The target is ribosomal RNA small subunit methyltransferase G from Parvibaculum lavamentivorans: MTQHIVSGGPQVVDSESFSALTNVSRETLDRLLSYEALLRKWQKSINLVSNGSLPELWRRHMLDSAQLVCLVPESARRWIDLGSGGGFPGLVIAILLRERPGFQMHLVESDQRKCVFMREVARVTGAPATVHTVRIEAFAQGAEAGDVVSARALAPLDRLFGWAAPLFGPETIGLFLKGQGLQDELTLARESWIFDAEFSPSQSDPEGSVLKVRGLHGPDGQPHRR

The starting design is a 79-residue minibinder: GLSEEEKINKVFDQAKERGRDVLKKMGATDEELAEYEKRIDDVKKDYIEKGKTAKSANEYVLFKVLPLLFKLARRLRRR

Co-folded model of the target and the binder:
Amino acid sequence: MTQHIVSGGPQVVDSESFSALTNVSRETLDRLLSYEALLRKWQKSINLVSNGSLPELWRRHMLDSAQLVCLVPESARRWIDLGSGGGFPGLVIAILLRERPGFQMHLVESDQRKCVFMREVARVTGAPATVHTVRIEAFAQGAEAGDVVSARALAPLDRLFGWAAPLFGPETIGLFLKGQGLQDELTLARESWIFDAEFSPSQSDPEGSVLKVRGLHGPDGQPHRR
Amino acid sequence: GLSEEEKINKVFDQAKERGRDVLKKMGATDEELAEYEKRIDDVKKDYIEKGKTAKSANEYVLFKVLPLLFKLARRLRRR
Repeated sequence: MTQHIVSGGPQVVDSESFSALTNVSRETLDRLLSYEALLRKWQKSINLVSNGSLPELWRRHMLDSAQLVCLVPESARRWIDLGSGGGFPGLVIAILLRERPGFQMHLVESDQRKCVFMREVARVTGAPATVHTVRIEAFAQGAEAGDVVSARALAPLDRLFGWAAPLFGPETIGLFLKGQGLQDELTLARESWIFDAEFSPSQSDPEGSVLKVRGLHGPDGQPHRR
Repeated sequence: GLSEEEKINKVFDQAKERGRDVLKKMGATDEELAEYEKRIDDVKKDYIEKGKTAKSANEYVLFKVLPLLFKLARRLRRR
């Protein structure tokens, strides 16, 4: 299948091309292959990802997740992934950073079947991940801020920020995977939210971006309000 | 057997070889390939100076080398 070839960019089409681009170790790649095997098995029974994305899993899910790892400082230890679904990006990140002392991924997902899947992946791969079967709003009540808060949800930024803001501290980095229309979403979000933002083109989606956010809080000027 | 330094060298040599192959397939010139290889050597030198072990070398490569590859790949894509 050659639908990914349009111009002279690198093509991630499978685990081998992913490994060549990212230079992950053999041990890391084997863990990601175990994740893929579990995903394909469970996808037969539950909707972890779209069926149309499976032929491009290594680009649309694995690379899409892996690109986040170099956008945070080496000191990051508490990572909260909102609406993790089939575990993207959170489980990929946890596998990649599994040897970082003190690192812990917190996967927040309300769908019980998806959470059972993510716990099985974490067990099989040894990923340092805790799965919270809970709505985001309930998780955020009383939770400590993260070093990183991520989401690959399709919600508009102003709604997404309502879920994420209680989890932001002064040094928190938000990483949000967004598609087209980001500028309009930013304009609307500015009506309700105060934040610093920068973005970079996605490495997995030529029309997508990674939005990097700092200082997210409500218009009353108080961070960490819940 | 392999010393710690030899294990570290193997990790960075692999990063150099794999990244060079990716960039060459994207049409990188010999000068651009040499720039990449020099940067990998600089990253390795920094890693060794910090006294780190072979065990954490793969994460360091991921952290320092992947952004370089993304940057160079985007530059090559523009042309």

The binder lays its first and third helices across a mixed surface. On the target, Leu21, Leu63, Val69, Cys70 and Leu96 offer nonpolar patches, Ser19 and the loop from Asn23 to Ser25 offer hydrogen bonds, and Glu74, Glu99 and Arg100 form a charged edge. Every structure and outcome here is a computational prediction, with no assay behind it. Each round mutates the best design so far, the incumbent.

Problem: Round 1 tries V11S in helix 1, where the binder's valine just grazes target Asn23. Would this variant outcompete the incumbent?

Solution: No, it is predicted to lose. Serine finds no lasting partner, and binder Gln14 and Arg18 lose hydrogen bonds to target Asn23 and Ser19, respectively, though other bonds form. Serine is a modest helix former and may unsettle this stretch.

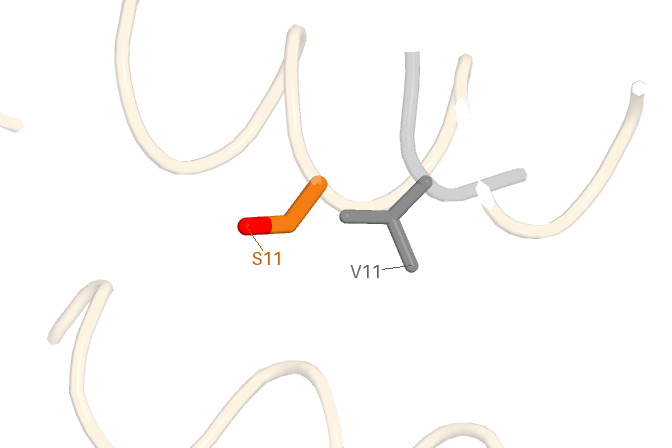
V11S, with the old side chain gray and the new one orange; target residues, blue in these close-ups, are too distant to appear here. Each close-up shows one of several predicted models, with close polar atoms joined by dashes; only those that persist from model to model count as bonds in the text.

Problem: Round 2 combines Q14D, R18S and L66I. Binder Gln14 and Arg18 hydrogen-bond to target Asn23, the arginine also reaching Ser19 and the Val24 backbone, while binder Leu66 rests against target Leu21 and Thr22. Does the trio make the binder stick better?

Solution: No, predicted binding is far worse. The shorter Asp14 and Ser18 only brush the target, and Ile66 keeps target Thr22 but loses Leu21. Lost reach is a plausible cause, though no single mutation can be blamed.

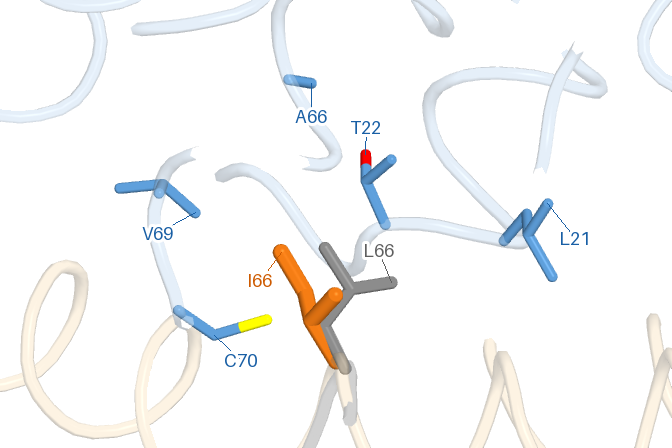
L66I, with target Leu21, Thr22, Val69 and Cys70.

Problem: Round 3 brings R18Y, L62V and F70Y. Besides the hydrogen-bonding Arg18, this replaces binder Leu62, against target Val69 and Leu96, and binder Phe70, against target Leu21, Leu63, Gln67 and Gln203. Is it true that recognition would suffer?

Solution: True, and severely, by this prediction. The variant has no reliable placement on the target, so its contacts cannot tell us why.

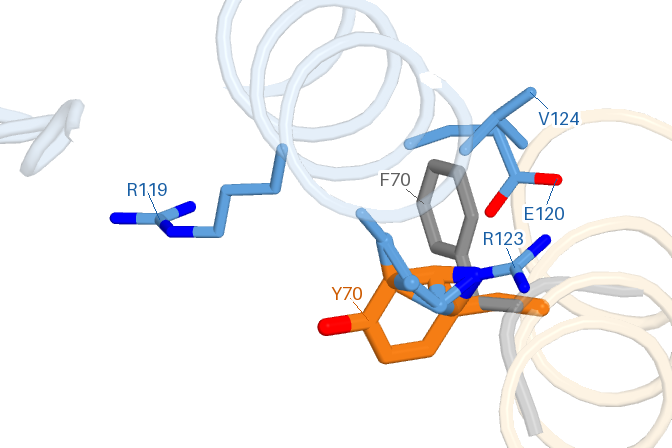
F70Y, with the earlier binder overlaid on the variant's pose, near target Arg119, Glu120, Arg123 and Val124.

Problem: Round 4 makes F63R in helix 3, where the phenylalanine leans on target Pro73 and Glu74. Does this strengthen or weaken the complex?

Solution: It strengthens the modelled complex, and F63R joins the incumbent. Arginine forms a salt bridge with target Glu74 and lies against Val69. A charged tip probably suits this acidic neighbor better than a bare ring does, even with the target's positive Arg100 close by.

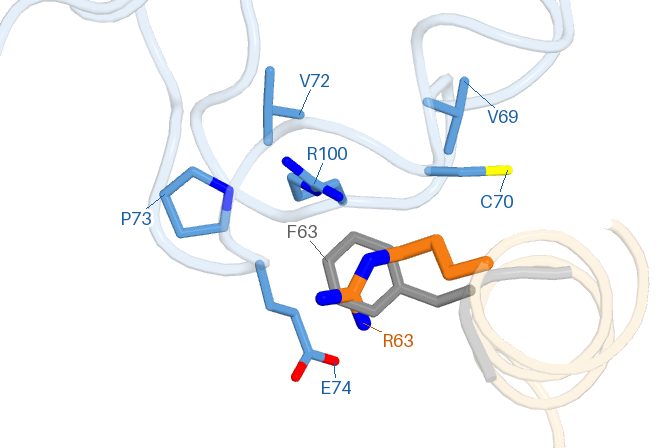
F63R, with target Val69, Pro73, Glu74 and Arg100.

Problem: Round 5 tests F70L. In the current model, this helix 3 ring touches target Pro10, Leu21, Leu63 and Gln203. Would I regret ordering it?

Solution: Not really; predicted binding is about the same, and the incumbent keeps Phe70. Leucine loses target Leu63 but holds the other partners, while new hydrogen bonds elsewhere, including binder Arg74 to target Gln203, may compensate.

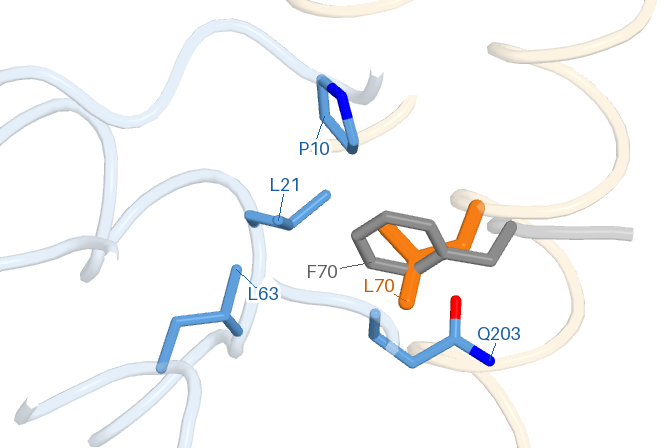
F70L, with target Pro10, Leu21, Leu63 and Gln203.

Problem: Round 6 groups V22I, I40V and E59D. Binder Val22 touches target Pro10, binder Ile40 in helix 2 has no regular partner, and binder Glu59 meets target Leu97 and pairs with Arg100. Would the variant beat the incumbent?

Solution: Plausibly not; they are predicted to be evenly matched, so the incumbent stays. Ile22 reaches target Ile5 and Leu21, whereas binder Asp59 loses the salt bridge and sits near the target's like-charged Glu99. Gains and losses may cancel.

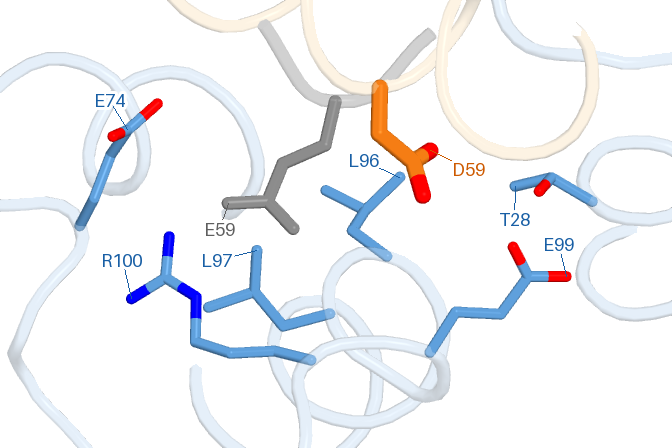
E59D, with target Leu97, Glu99 and Arg100.

Problem: Round 7 tries R63K, replacing the arginine paired with target Glu74. Does lysine make the binder hold on better?

Solution: No, computed binding stays roughly where it was, and arginine remains. Lysine gives up the salt bridge but touches target Cys70 and hydrogen-bonds to the Val72 backbone. That particular bridge therefore seems replaceable by another polar contact.

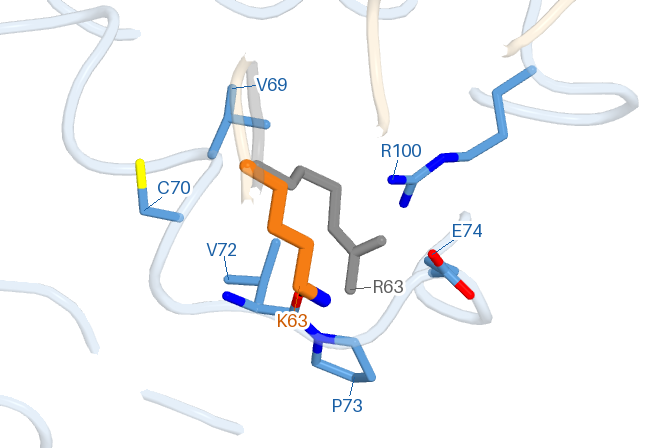
R63K, with target Cys70, Val72 and Glu74.

Problem: Round 8 combines R18K, R63F and A73M. The old side chains contact, respectively, target Ser19, Ala20 and Asn23; Val69 and Glu74; and Pro10. Suppose I claim these mutations impair recognition. True?

Solution: True, predicted recognition is impaired. Lys18 touches target Asn23 without hydrogen bonding, binder Phe63 packs broadly but cannot form a salt bridge, and binder Met73 meets target Leu21. Undoing round 4 probably contributes, although the three effects are not separated.

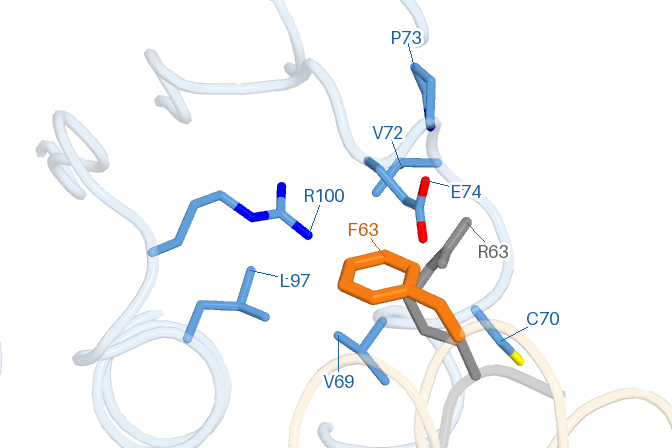
R63F, with target Val69, Glu74, Leu97 and Arg100.

Problem: Round 9 makes A15Y, M26E and L62W. The alanine skims target Asn23, the methionine covers target Pro10, and the leucine sits against target Thr22 and Val69. Is the complex stronger or weaker?

Solution: It is predicted to be far weaker, with no trustworthy pose to inspect. Two bulky rings and a charge beside proline could disrupt the fit, but that is chemical guesswork.

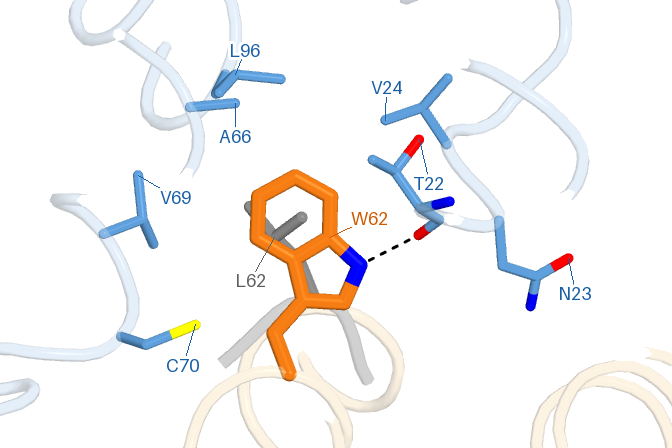
L62W, with target Thr22, Val69 and Leu96.

Problem: Round 10 tests N58Y in helix 3, where asparagine hydrogen-bonds to the backbone of target Asn23. Is this an order I'd regret?

Solution: No, predicted binding improves, and N58Y is carried forward. Tyrosine trades that bond for packing against target Val24 and Ser25, and binder Arg63 gains a hydrogen bond to the target's Val72 backbone. Covering the loop with a broad ring may be worth more than the lost bond.

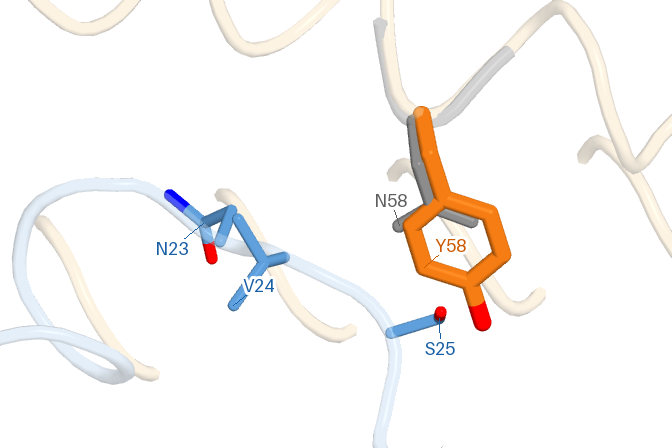
N58Y, with target Asn23, Val24 and Ser25.

Problem: Round 11 brings R18Q, Y58T and R74W. Binder Arg18 bonds to target Ser19, binder Tyr58 covers target Val24 and Ser25, and binder Arg74 just reaches target Pro201. Would this variant outcompete the incumbent?

Solution: No, it is expected to lose by a wide margin. Gln18 touches target Ala20 but makes no bonds to Ser19. Threonine retains the loop contacts, and tryptophan meets target Gly8 and Pro201. The missing hydrogen bonds and smaller loop cover are suspects, neither tested alone here.

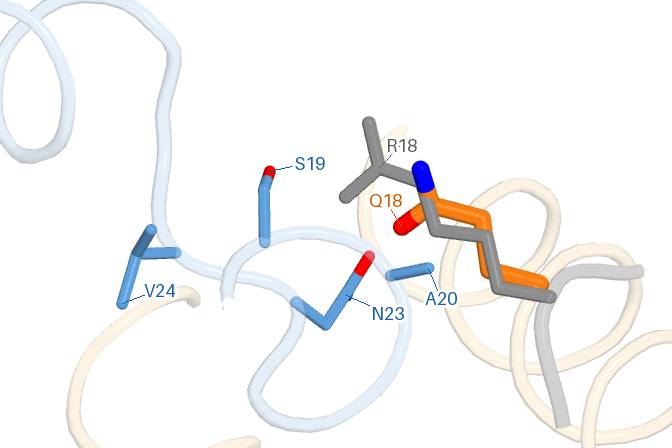
R18Q, with target Ser19, Ala20, Asn23 and Val24.

Problem: Round 12 makes V61Q, A73R and R77E along helix 3, where the old residues touch target Asn23, Pro10 and Gly8, respectively. Does the binder stick better?

Solution: Yes, slightly, in the prediction, and all three enter the incumbent. Gln61 hydrogen-bonds to the backbone of target Thr22 and Asn23, binder Arg73 bonds to both backbone and side chain of target Gln203, and binder Glu77 hardly reaches the target. Longer polar side chains plausibly exploit groups that valine and alanine cannot, but the gain belongs to the set.

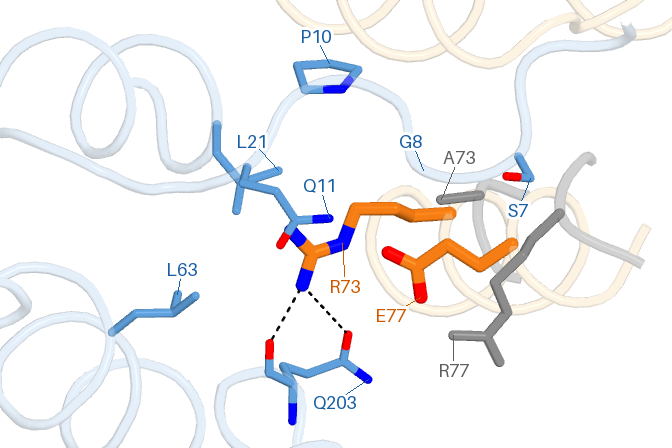
A73R and R77E, with target Gly8, Pro10 and Gln203.

Problem: Round 13 tries Q61Y, replacing the glutamine bonded to the backbone of target Thr22 and Asn23. True or false: recognition would be impaired?

Solution: True, according to the model. Tyrosine still rests on target Asn23, but the backbone bonds disappear. A flexible amide, able to donate and accept hydrogen bonds, probably fits here better than a rigid ring.

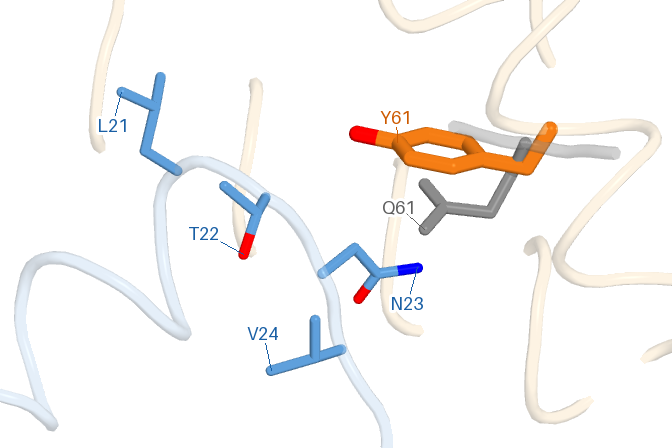
Q61Y, with target Leu21, Thr22, Asn23 and Val24.

Problem: Round 14 combines R18K, V22L and F70L. The arginine bonds to target Ser19 and Asn23, the valine brushes target Pro10 and Ala20, and the phenylalanine now contacts target Leu21, Leu63, Gln67, Cys70 and Gln203. Do these strengthen or weaken the complex?

Solution: They weaken the predicted complex. Lysine keeps the side-chain hydrogen bonds and Leu22 finds target Leu21, but binder Leu70 retains only target Leu21 and Gln203. That shrunken footprint is a possible cause.

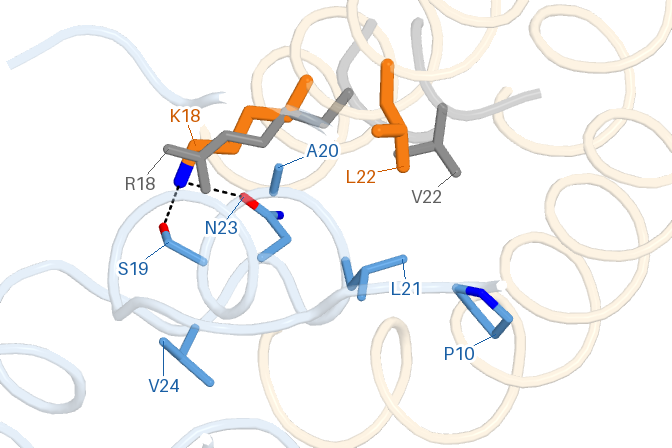
R18K and V22L, with target Pro10, Ser19, Ala20, Leu21 and Asn23.

Problem: Round 15 applies F70L alone, removing the ring that spans target Leu21, Leu63, Gln67, Cys70 and Gln203. Would I regret ordering it on this incumbent?

Solution: Probably; computed binding gets worse. Leucine again lets go of target Leu63, Gln67 and Cys70. The same mutation is neutral in round 5, where the ring does not touch the latter two, so its cost seems to depend on how fully the surrounding design seats the phenylalanine.

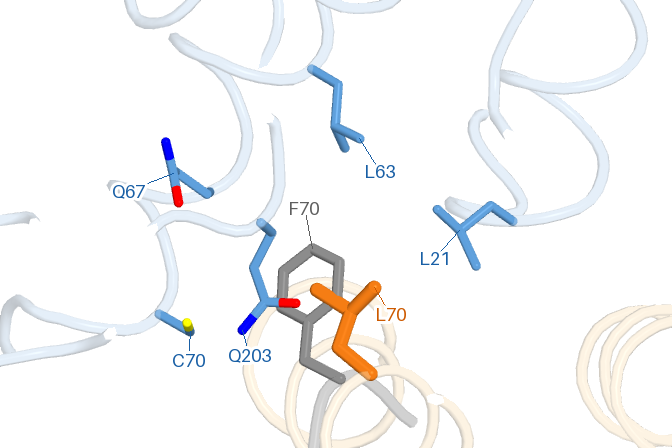
F70L, with target Leu21, Leu63, Gln67, Cys70 and Gln203.

Problem: Round 16 tests R63Y, where the binder's arginine pairs with target Glu74 and lies near Arg100. Would tyrosine win the competition?

Solution: Plausibly not; the predictions are about level, and arginine stays. Tyrosine lies against target Glu74 and hydrogen-bonds to it. Since arginine, lysine and tyrosine fare alike while phenylalanine trails, a hydrogen-bond donor may matter more here than positive charge.

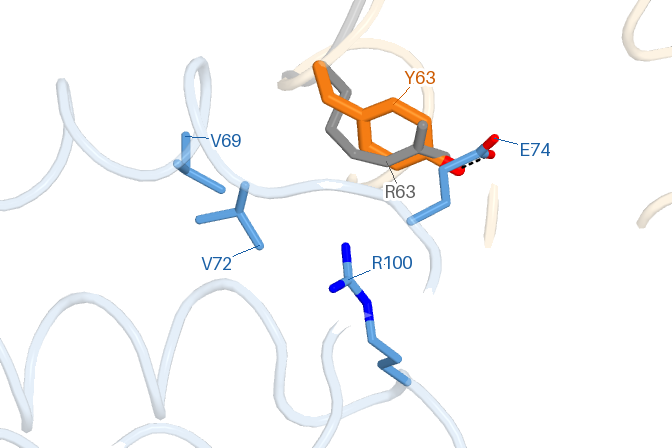
R63Y, with target Val69, Val72, Glu74 and Arg100.

Problem: Round 17 groups R18K, Y58H and F70L. The arginine bonds to target Ser19 and Asn23, the tyrosine covers target Asn23 through Ser25, and the phenylalanine occupies the patch around target Leu63. Does this set improve the grip?

Solution: No, modelled binding is worse. Lysine keeps both partners and histidine bonds to the backbone of target Asn23 and Ser25, but packing shrinks at binder positions 58 and 70. Given round 15, F70L could be enough to explain the decline.

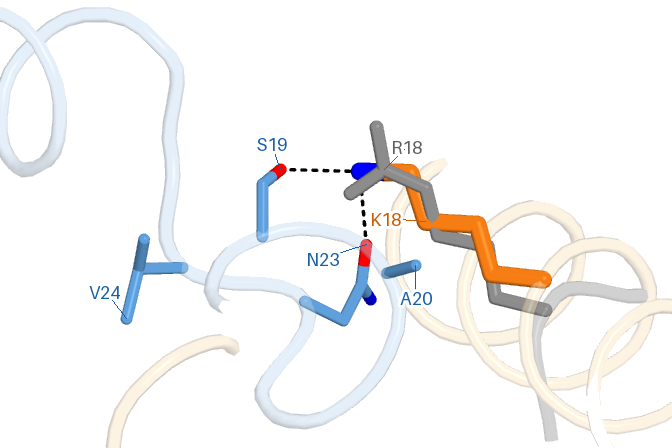
R18K, with target Ser19, Ala20, Asn23 and Val24.

Problem: Round 18 makes Y58S, taking the ring off target Asn23, Val24 and Ser25. Is it true that this impairs recognition?

Solution: True, though the predicted loss is slight, and tyrosine stays. Serine hydrogen-bonds to the backbone of target Ser25 but gives up the packing. As with the original asparagine, a backbone bond appears not quite to replace the ring.

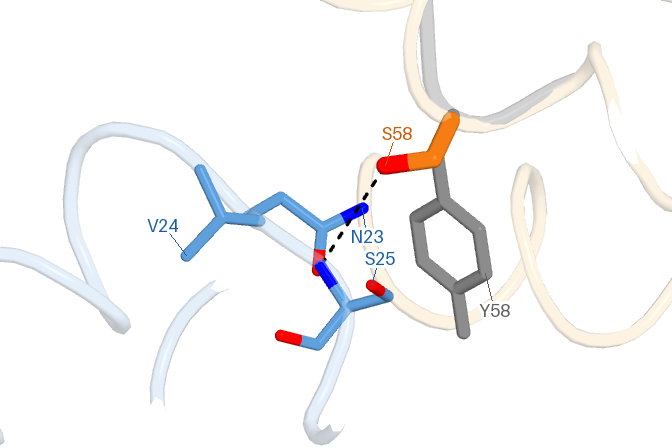
Y58S, with target Asn23, Val24 and Ser25.

Problem: Round 19 isolates R18K. The arginine touches target Ala20 and bonds to Ser19 and Asn23, including the Ser19 backbone. Does lysine strengthen or weaken the complex?

Solution: Neither, as far as the prediction goes, so the incumbent stands. Lysine loses the backbone bond but preserves the other contacts. Another long, positive donor apparently serves, which points to the accompanying mutations in rounds 14 and 17.

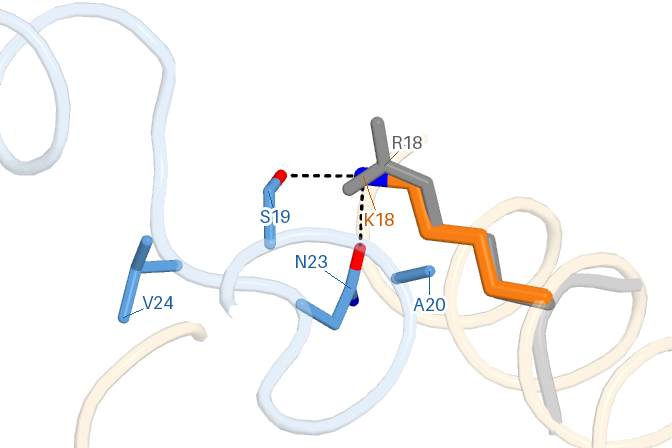
R18K, beside target Ser19, Ala20, Asn23 and Val24.

The best design overall comes from round 12 and carries N58Y, V61Q, F63R, A73R and R77E. It has a confidently modelled interface and is predicted to bind far better than the start: GLSEEEKINKVFDQAKERGRDVLKKMGATDEELAEYEKRIDDVKKDYIEKGKTAKSAYEYQLRKVLPLLFKLRRRLERR

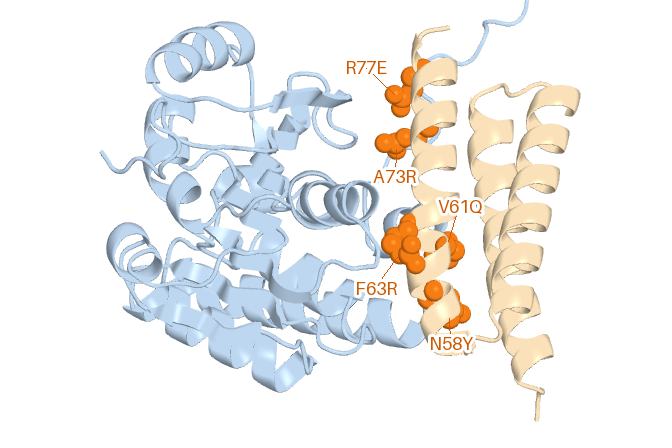
The whole final complex, with the target pale blue, the binder pale orange and side chains that differ from the start as orange spheres.

The predictions favor a binder that holds the target's Ser19 to Ser25 stretch with both helices. That means a long, positive donor at binder position 18, either arginine or lysine, a tyrosine at 58 to cover the loop, and a glutamine at 61 to bond with its backbone.

Along helix 3, they favor phenylalanine at binder position 70, against target Leu21 and Leu63, and a hydrogen-bond donor at binder position 63, near target Glu74, where arginine, lysine and tyrosine all serve. Binder Leu62 and Leu66 supply nonpolar packing, binder Glu59 pairs with target Arg100, and binder Arg73 bonds to target Gln203, although none of these is tested alone.

The predictions discourage serine at binder positions 11 and, mildly, 58, tyrosine at 61, phenylalanine at 63, and leucine at 70 once the ring there is fully engaged. The largest computed losses all come from triple mutations that remove the positive side chain at 18, replace binder Leu62, or both, so those positions are best changed cautiously and one at a time.